A lysine on one helix of the target, a tetratricopeptide TPR_2 repeat protein from Nostocales, sat among the light-chain loops of an antibody Fv. Its side chain offered both a charged tip and a greasy stalk. The structures and binding effects below are a prediction model's best guesses, and none was measured.

Target: MIKYEQGDKETAIKQWQKAMKIDNKSAEPILALAVALYTKGEQQQAYQLAETALKLDKNFADTNFLKKNLWGDKIIADTQKLLSTPKMKTLLSQLR

Starting Fv: VH: QVQLVQSGAEVKKPGASVKVSCRASGYDFGFQELHWVRQAPGQGLEWMGWSLPIVGLTNYTQKFQGRVTLTTDTSINTAYMELSRLRPDDTAVYYCARGAPLPSSLQSLDPWGQGTLVTVSS VL: QSVLTQPPSASGSPGQSVTISCTGTSNDIGRYNFVSWYQHHPGKAPKLMIYEVSKRPSGVPDRFSGSKSGNTASLTVSGLQAEDEADYYCNSFAGKGRYVFGGGTKLTVL

The predicted pose of the binder on its target:
Amino acid sequence: MIKYEQGDKETAIKQWQKAMKIDNKSAEPILALAVALYTKGEQQQAYQLAETALKLDKNFADTNFLKKNLWGDKIIADTQKLLSTPKMKTLLSQLR
Amino acid sequence: QVQLVQSGAEVKKPGASVKVSCRASGYDFGFQELHWVRQAPGQGLEWMGWSLPIVGLTNYTQKFQGRVTLTTDTSINTAYMELSRLRPDDTAVYYCARGAPLPSSLQSLDPWGQGTLVTVSS
Amino acid sequence: QSVLTQPPSASGSPGQSVTISCTGTSNDIGRYNFVSWYQHHPGKAPKLMIYEVSKRPSGVPDRFSGSKSGNTASLTVSGLQAEDEADYYCNSFAGKGRYVFGGGTKLTVL
Repeated sequence: MIKYEQGDKETAIKQWQKAMKIDNKSAEPILALAVALYTKGEQQQAYQLAETALKLDKNFADTNFLKKNLWGDKIIADTQKLLSTPKMKTLLSQLR
Repeated sequence: QVQLVQSGAEVKKPGASVKVSCRASGYDFGFQELHWVRQAPGQGLEWMGWSLPIVGLTNYTQKFQGRVTLTTDTSINTAYMELSRLRPDDTAVYYCARGAPLPSSLQSLDPWGQGTLVTVSS
Repeated sequence: QSVLTQPPSASGSPGQSVTISCTGTSNDIGRYNFVSWYQHHPGKAPKLMIYEVSKRPSGVPDRFSGSKSGNTASLTVSGLQAEDEADYYCNSFAGKGRYVFGGGTKLTVL
């Protein structure tokens, strides 16, 4: 999170990939990676990872839940951008 | 076109391990779940789990936890399912299947590999 | 329990319609619109026939249709043909990244 808030998305991506190898049951680093890819213009990859993450734990679509998990303001705003897309709105409506 | 090509049939003794490969082509292998499903003789389809190749994330049913290892090698677009401490009731056809959503929609299993028969006999 | 309930068999004559049911719970079929149906001929790979409850992939004839009500999904095969004789499996998302199949239905074309 800290590297993302400082604008160093490439370092943040590498750290999240490493975290996923250690804890392979968490939706958090997958969604964070999806958001970072979305802001880099990799939309299809972002949608695919976000879908997997939210199928694991849909609570990560909730802004208050993200704040409780210590997500920074920048990544929360970028998450809202991703989740506001038509593709993600459709997914979220089907997940409730 | 999307294809999944699996390794050939195997005959194993109880207590051994088997490793089935699934080579993918025609899609973004790293970013889509790859599912494993088996069918024992006279039985229905049984979902085993999936892997997400870009990060090595896996999700198994509890039935196979401790015996199943799902791995991927993104450099050759290949997924592997390893099942250890084989028993005769692990005799089944093992399928890989892409867990990607169809255009503009959500996840389903399409396509499937051709299947790999694993026979476990004493 | 993680098996959706299907009738073990169904049958119909050519040209008729057959409906195969798939009953789950409020934690799978009743909660999500992620039901899919697979046709499986012996010796072949399963084939996706229906996804998202009622959508057909390209190449699947419109005589295959899907629906759900409450905790029960249904596959309807109309204009029954000899080639439709196969096993049919439903599948549903079951939350937390997990999926569950039905027990399967052997469809016989008389």

Numbering is sequential along each chain, not an antibody scheme. That lysine was Lys55, and residues labelled heavy-chain or light-chain belong to the binder. Each variant was built on and compared with the template, the best design up to that point.

The first variant combined heavy-chain L52K and N59F. Leu52 had rested against target Leu49, while Asn59 grazed Leu56. Predicted engagement fell sharply, and no reliable binding pose emerged. Burying a charge against leucine may have been costly, though the bulky phenylalanine could share the blame.

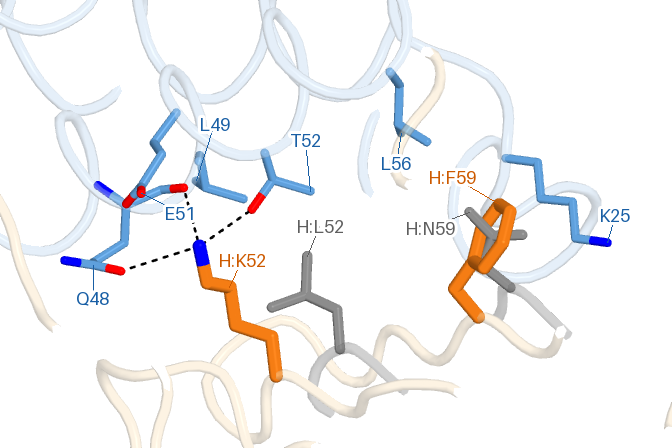
Heavy-chain L52K and N59F near target Leu49 and Leu56, with old side chains gray, new ones orange and target residues blue. The close-ups each come from a single predicted structure, whose polar contacts are dashed; only those that persist from model to model count as bonds in the text.

Heavy-chain D28N and L52Y changed an aspartate hydrogen-bonded to target Gln45 and the same leucine beside Leu49. The computed verdict was strongly destabilizing, with no dependable pose. Asparagine can still hydrogen-bond, so suspicion fell on fitting a large ring into leucine's space.

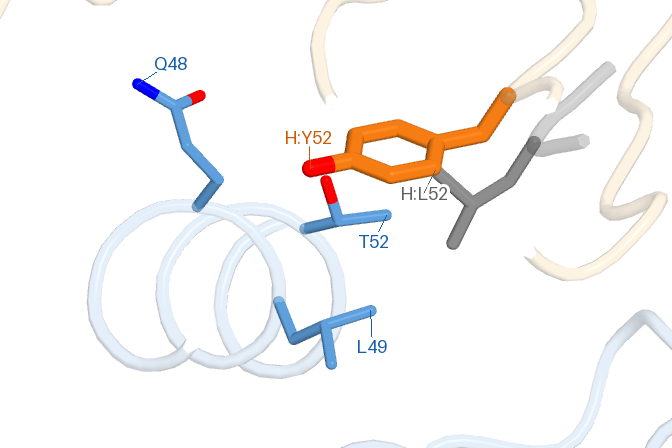
Heavy-chain L52Y with target Gln48, Leu49 and Thr52.

Light-chain F34Q and Y99R replaced a phenylalanine touching target Lys55, Gln94 and Leu95, and a tyrosine hydrogen-bonded to Lys55. The pair was predicted to be affinity-neutral and was not kept. Arg99 found no lasting partner, but Gln34 hydrogen-bonded to Gln94 and heavy-chain Leu106 picked up Lys55 and Leu95, perhaps compensating.

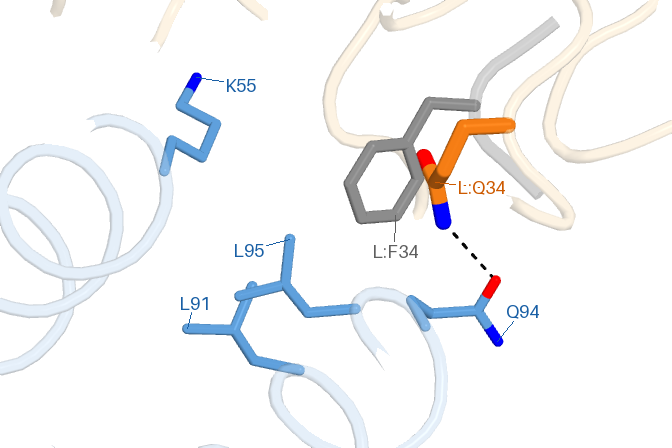
Light-chain F34Q with target Lys55, Gln94 and Leu95.

Next came light-chain N33S and F93I. Asn33 had brushed target Gln94, and Phe93 had lain against Lys55. Modelled engagement was reduced. Ser33 gained packing and a backbone hydrogen bond with Gln94, but Ile93 only skimmed Lys55 and Leu95. A flat ring probably covered the lysine's stalk better.

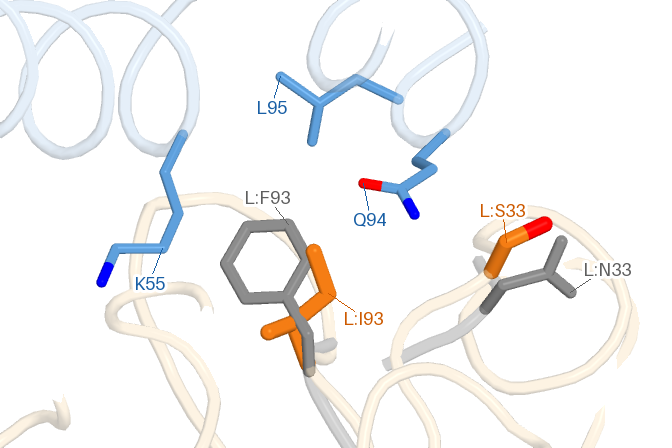
Light-chain F93I and N33S with target Lys55, Gln94 and Leu95.

Heavy-chain E33R and T58E altered a glutamate that both touched and hydrogen-bonded to target Thr52, and a threonine at the fringe of Asn24. They were computed to destabilize binding severely, leaving no trustworthy pose. Arginine would bring extra length and positive charge near Lys55, a plausible conflict.

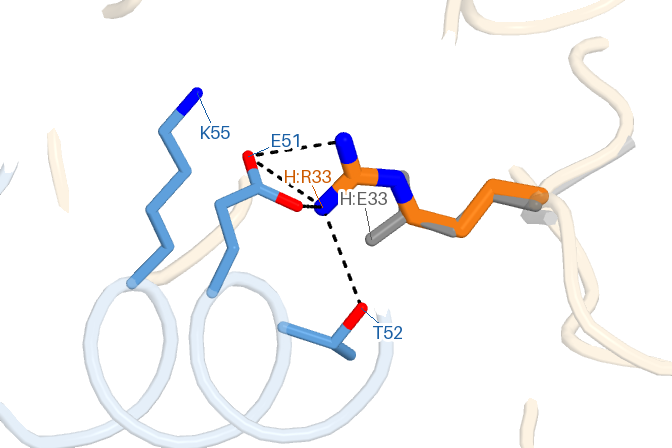
Heavy-chain E33R with target Glu51, Thr52 and Lys55.

Heavy-chain E33R was then paired with light-chain F34L, changing the Thr52 partner and the ring against target Lys55, Gln94 and Leu95. This was predicted to be strongly affinity-reducing, and again the pose was uncertain. Arg33 was common to both collapses, making it the likelier cause.

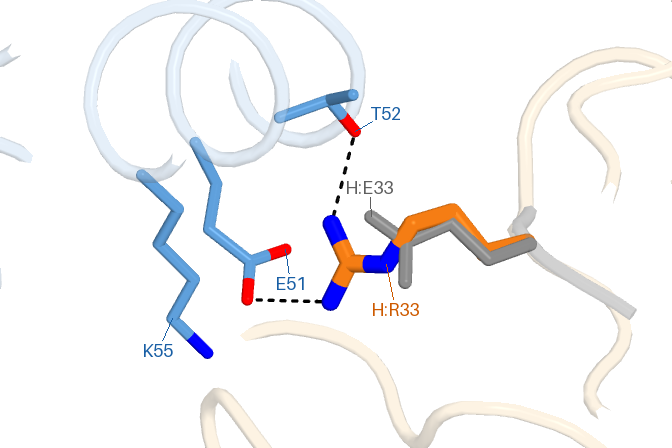
Heavy-chain E33R beside target Thr52, Glu51 and Lys55.

Heavy-chain L106Y and light-chain Y99N replaced a leucine contacting target Glu51, Leu91 and Gln94, and the tyrosine bonded to Lys55. Predicted engagement was comparable, so the template stood. Tyr106 settled against Gln48 and Glu51, while Asn99 made no persistent contact. The light-chain Tyr99 hydrogen bond again looked dispensable.

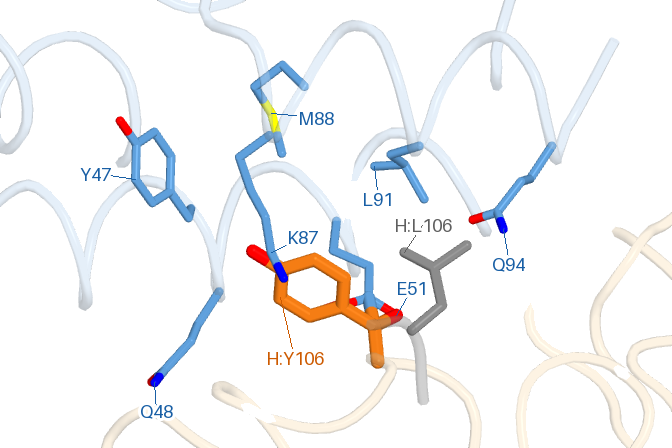
Heavy-chain L106Y with target Gln48, Glu51, Leu91 and Gln94.

Heavy-chain F31Y and L52D changed neighbors of target Leu49, of which Phe31 also touched Gln45. The modelled effect was heavily destabilizing, with no credible pose. Both substitutions added polarity to a greasy patch. Every replacement of Leu52 had accompanied a collapse, though none was tested alone.

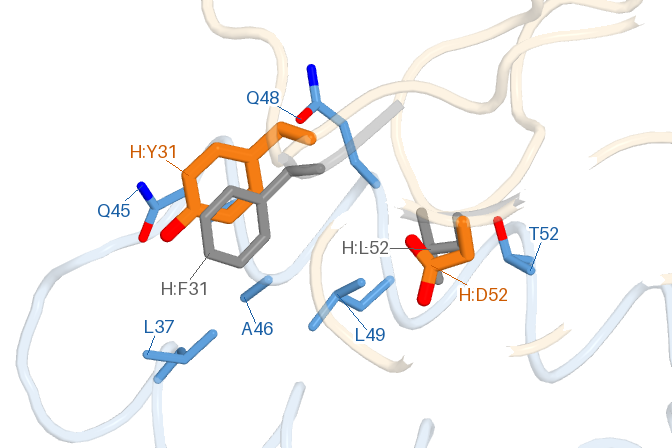
Heavy-chain F31Y and L52D, laid onto the template's pose, near target Gln45 and Leu49.

In heavy-chain L34M and L57A, the first leucine had no regular target contact and the second leaned on Asn24 and Ile30. The pair was predicted to enhance affinity and became the template. Met34 stayed off the target and Ala57 scarcely reached it, but heavy-chain Thr58 formed a backbone hydrogen bond with Asn24, and Tyr60 met Lys25. Trimming the side chain may have let the loops approach each other.

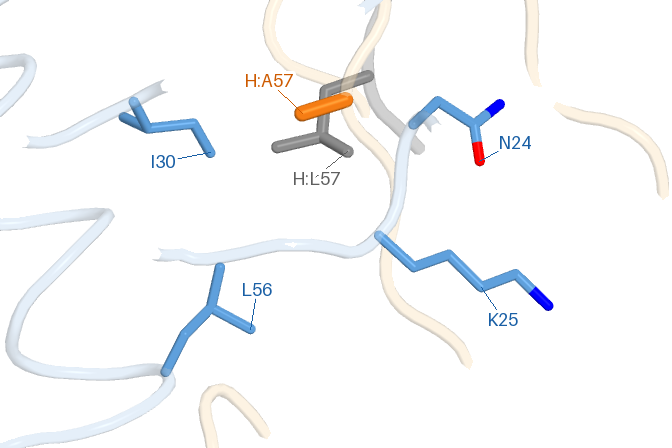
Heavy-chain L57A with target Asn24, Lys25 and Ile30.

Heavy-chain F31W enlarged the ring on target Gln45 and Leu49, while light-chain R31Q removed a positive charge near Lys58. Computed engagement dropped. Gln31 made only glancing contacts. Trp31 reached Leu37, but heavy-chain Leu52 lost Leu49, suggesting that the larger ring disturbed its neighbor's fit.

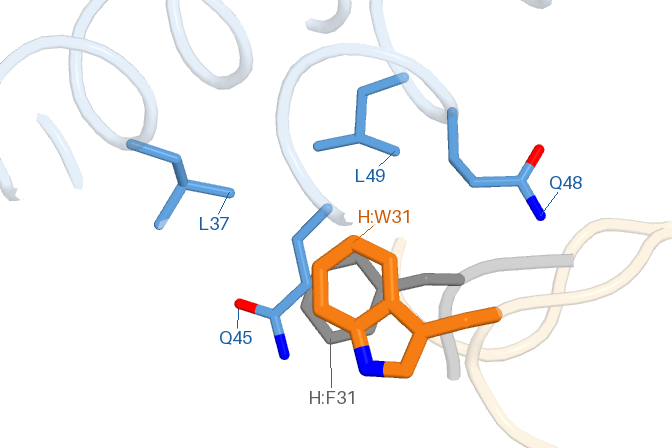
Heavy-chain F31W with target Leu37, Gln45 and Leu49.

Heavy-chain N59Q and light-chain F93P changed an asparagine skirting target Leu56 and the ring now touching Lys55 and Leu95. The prediction was destabilizing for binding. Gln59 remained peripheral, Pro93 had no stable contact, and light-chain Lys96 lost its backbone hydrogen bond to Lys55. The ring may have helped position that loop.

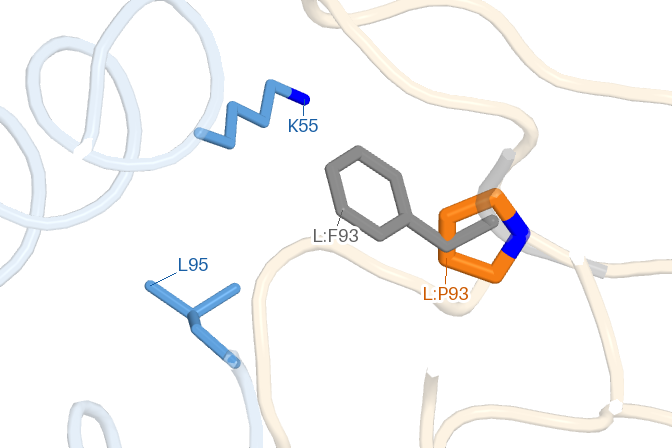
Light-chain F93P with target Lys55 and Leu95.

Heavy-chain G99L and L102V involved a glycine without steady target contact and a leucine just reaching Lys87. They were modelled as affinity-enhancing and carried forward. Leu99 grazed Lys55, Val102 grazed Lys87, and heavy-chain Tyr60 lost Lys25. These contacts did not explain the gain, though replacing glycine might have stiffened the loop.

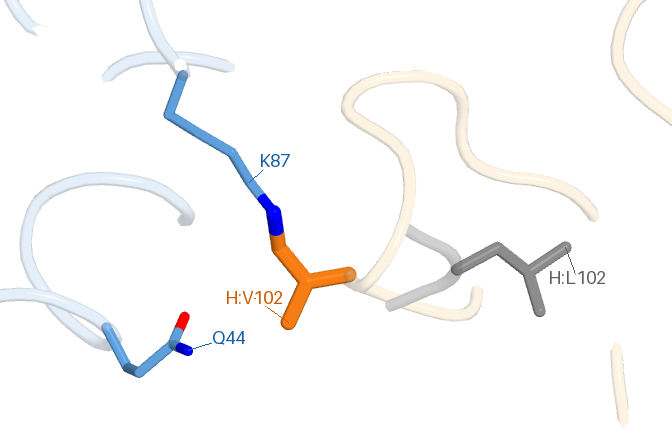
Heavy-chain L102V with target Gln44 and Lys87.

Heavy-chain P101L and light-chain F93V replaced a proline against target Gln48 and the ring on Lys55 and Leu95. Predicted engagement was greatly reduced. Leu101 kept Gln48, and heavy-chain Glu33 gained a salt bridge to Lys55, but Val93 lost contact and light-chain Lys96 again lost its backbone bond. The missing ring probably mattered, as might the loss of proline's rigidity.

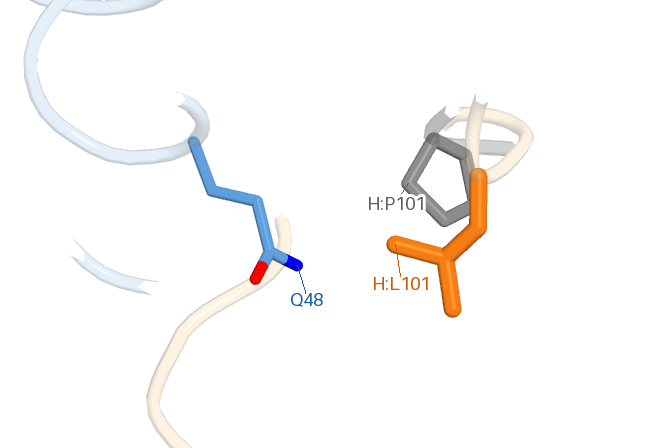
Heavy-chain P101L with target Gln48.

Heavy-chain F31L and light-chain G95W changed the ring on target Gln45 and Leu49 and a glycine brushing Lys55. The computed result was strongly destabilizing. Leu31 held only Gln45, and Trp95 found no steady partner. The heavy-chain Glu33 salt bridge reappeared, but backbone bonds to Asn24 and Lys55 vanished. Lost packing, a distorted light-chain loop, or both could have been responsible.

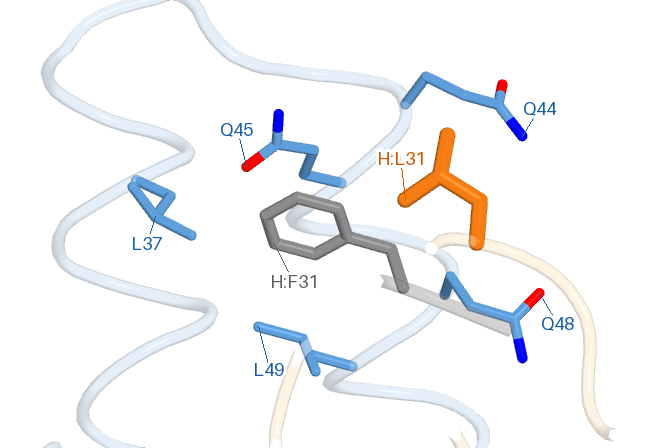
Heavy-chain F31L with target Leu37, Gln45 and Leu49.

Heavy-chain P103V and L106Q replaced a proline lightly touching target Lys87 and a leucine that by now only skimmed Glu51 and Gln94. The variant was predicted to raise affinity and became the template. Val103 packed against Lys87 and hydrogen-bonded to it through the backbone, while Gln106 had no lasting contact. Heavy-chain Val102 gained Glu51, and Phe31 gained Leu37 and Gln48. Removing proline may have let the loop seat better, though the substitutions were not separated.

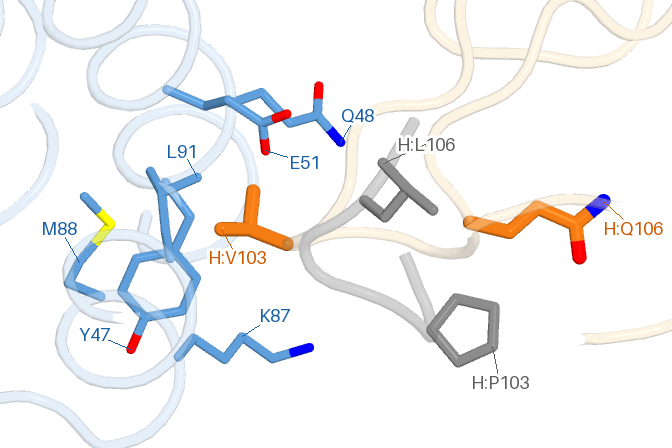
Heavy-chain P103V and L106Q, with the old binder laid onto the new pose, near target Glu51 and Lys87.

Heavy-chain A100G and light-chain N33D changed residues with no consistent target contact. Modelled engagement declined. Asp33 gained packing and a backbone bond with Gln94, plus a salt bridge to Arg96, but heavy-chain Phe31 lost Gln48. The new glycine may have loosened its loop.

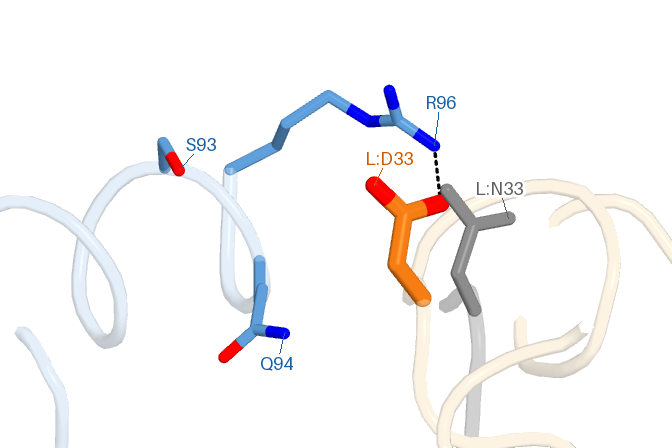
Light-chain N33D with target Ser93, Gln94 and Arg96.

Light-chain N33D, at the same unengaged position, was also combined with heavy-chain Q107G, where glutamine had grazed target Glu51 and Lys55. The predicted verdict was neutral, and the template stayed. Gly107 remained marginal, Asp33 engaged Gln94 without the salt bridge, and heavy-chain Phe31 again lost Gln48. The comparison hinted that A100G had caused the earlier decline.

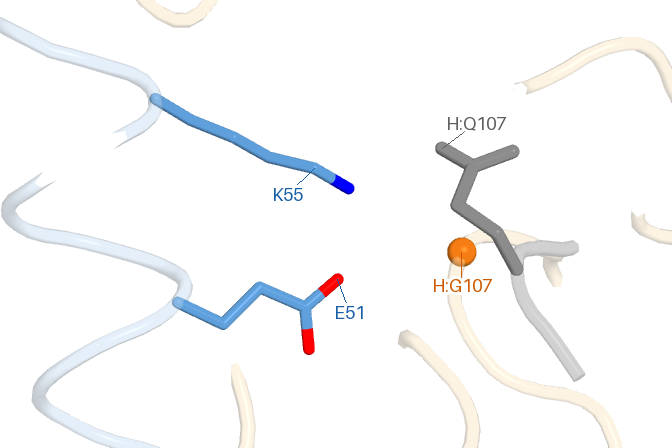
Heavy-chain Q107G with target Glu51 and Lys55.

The best design carried heavy-chain L34M, L57A, G99L, L102V, P103V and L106Q, with the light chain unchanged. Its modelled interface was confident, and it was predicted to bind far better than the starting Fv.

Final Fv: VH: QVQLVQSGAEVKKPGASVKVSCRASGYDFGFQEMHWVRQAPGQGLEWMGWSLPIVGATNYTQKFQGRVTLTTDTSINTAYMELSRLRPDDTAVYYCARLAPVVSSQQSLDPWGQGTLVTVSS VL: QSVLTQPPSASGSPGQSVTISCTGTSNDIGRYNFVSWYQHHPGKAPKLMIYEVSKRPSGVPDRFSGSKSGNTASLTVSGLQAEDEADYYCNSFAGKGRYVFGGGTKLTVL

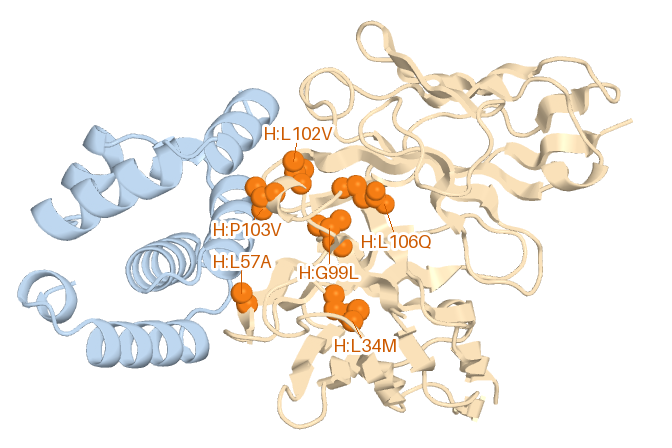
The final complex, with the target pale blue, the binder pale orange and changed side chains as orange spheres.

The predictions favored a snug hydrophobic fit around target Leu49, with phenylalanine at heavy-chain 31 and leucine at 52. At Thr52 they favored keeping heavy-chain Glu33, with the untested Trp50 alongside. Target Lys55 seemed to want the ring of light-chain Phe93 and backbone hydrogen bonds from Lys96 and Gly97, more than the bond from Tyr99.

Around the edges, the favored designs had a small side chain at heavy-chain 57 near target Asn24, and valines at 102 and 103 against Glu51 and Lys87. Extra light-chain contacts with Gln94 brought no net predicted gain. Because substitutions came in pairs, the cautions remain inferences: avoid charge or extra bulk against Leu49, arginine opposite Thr52, and a nonaromatic residue in place of light-chain Phe93.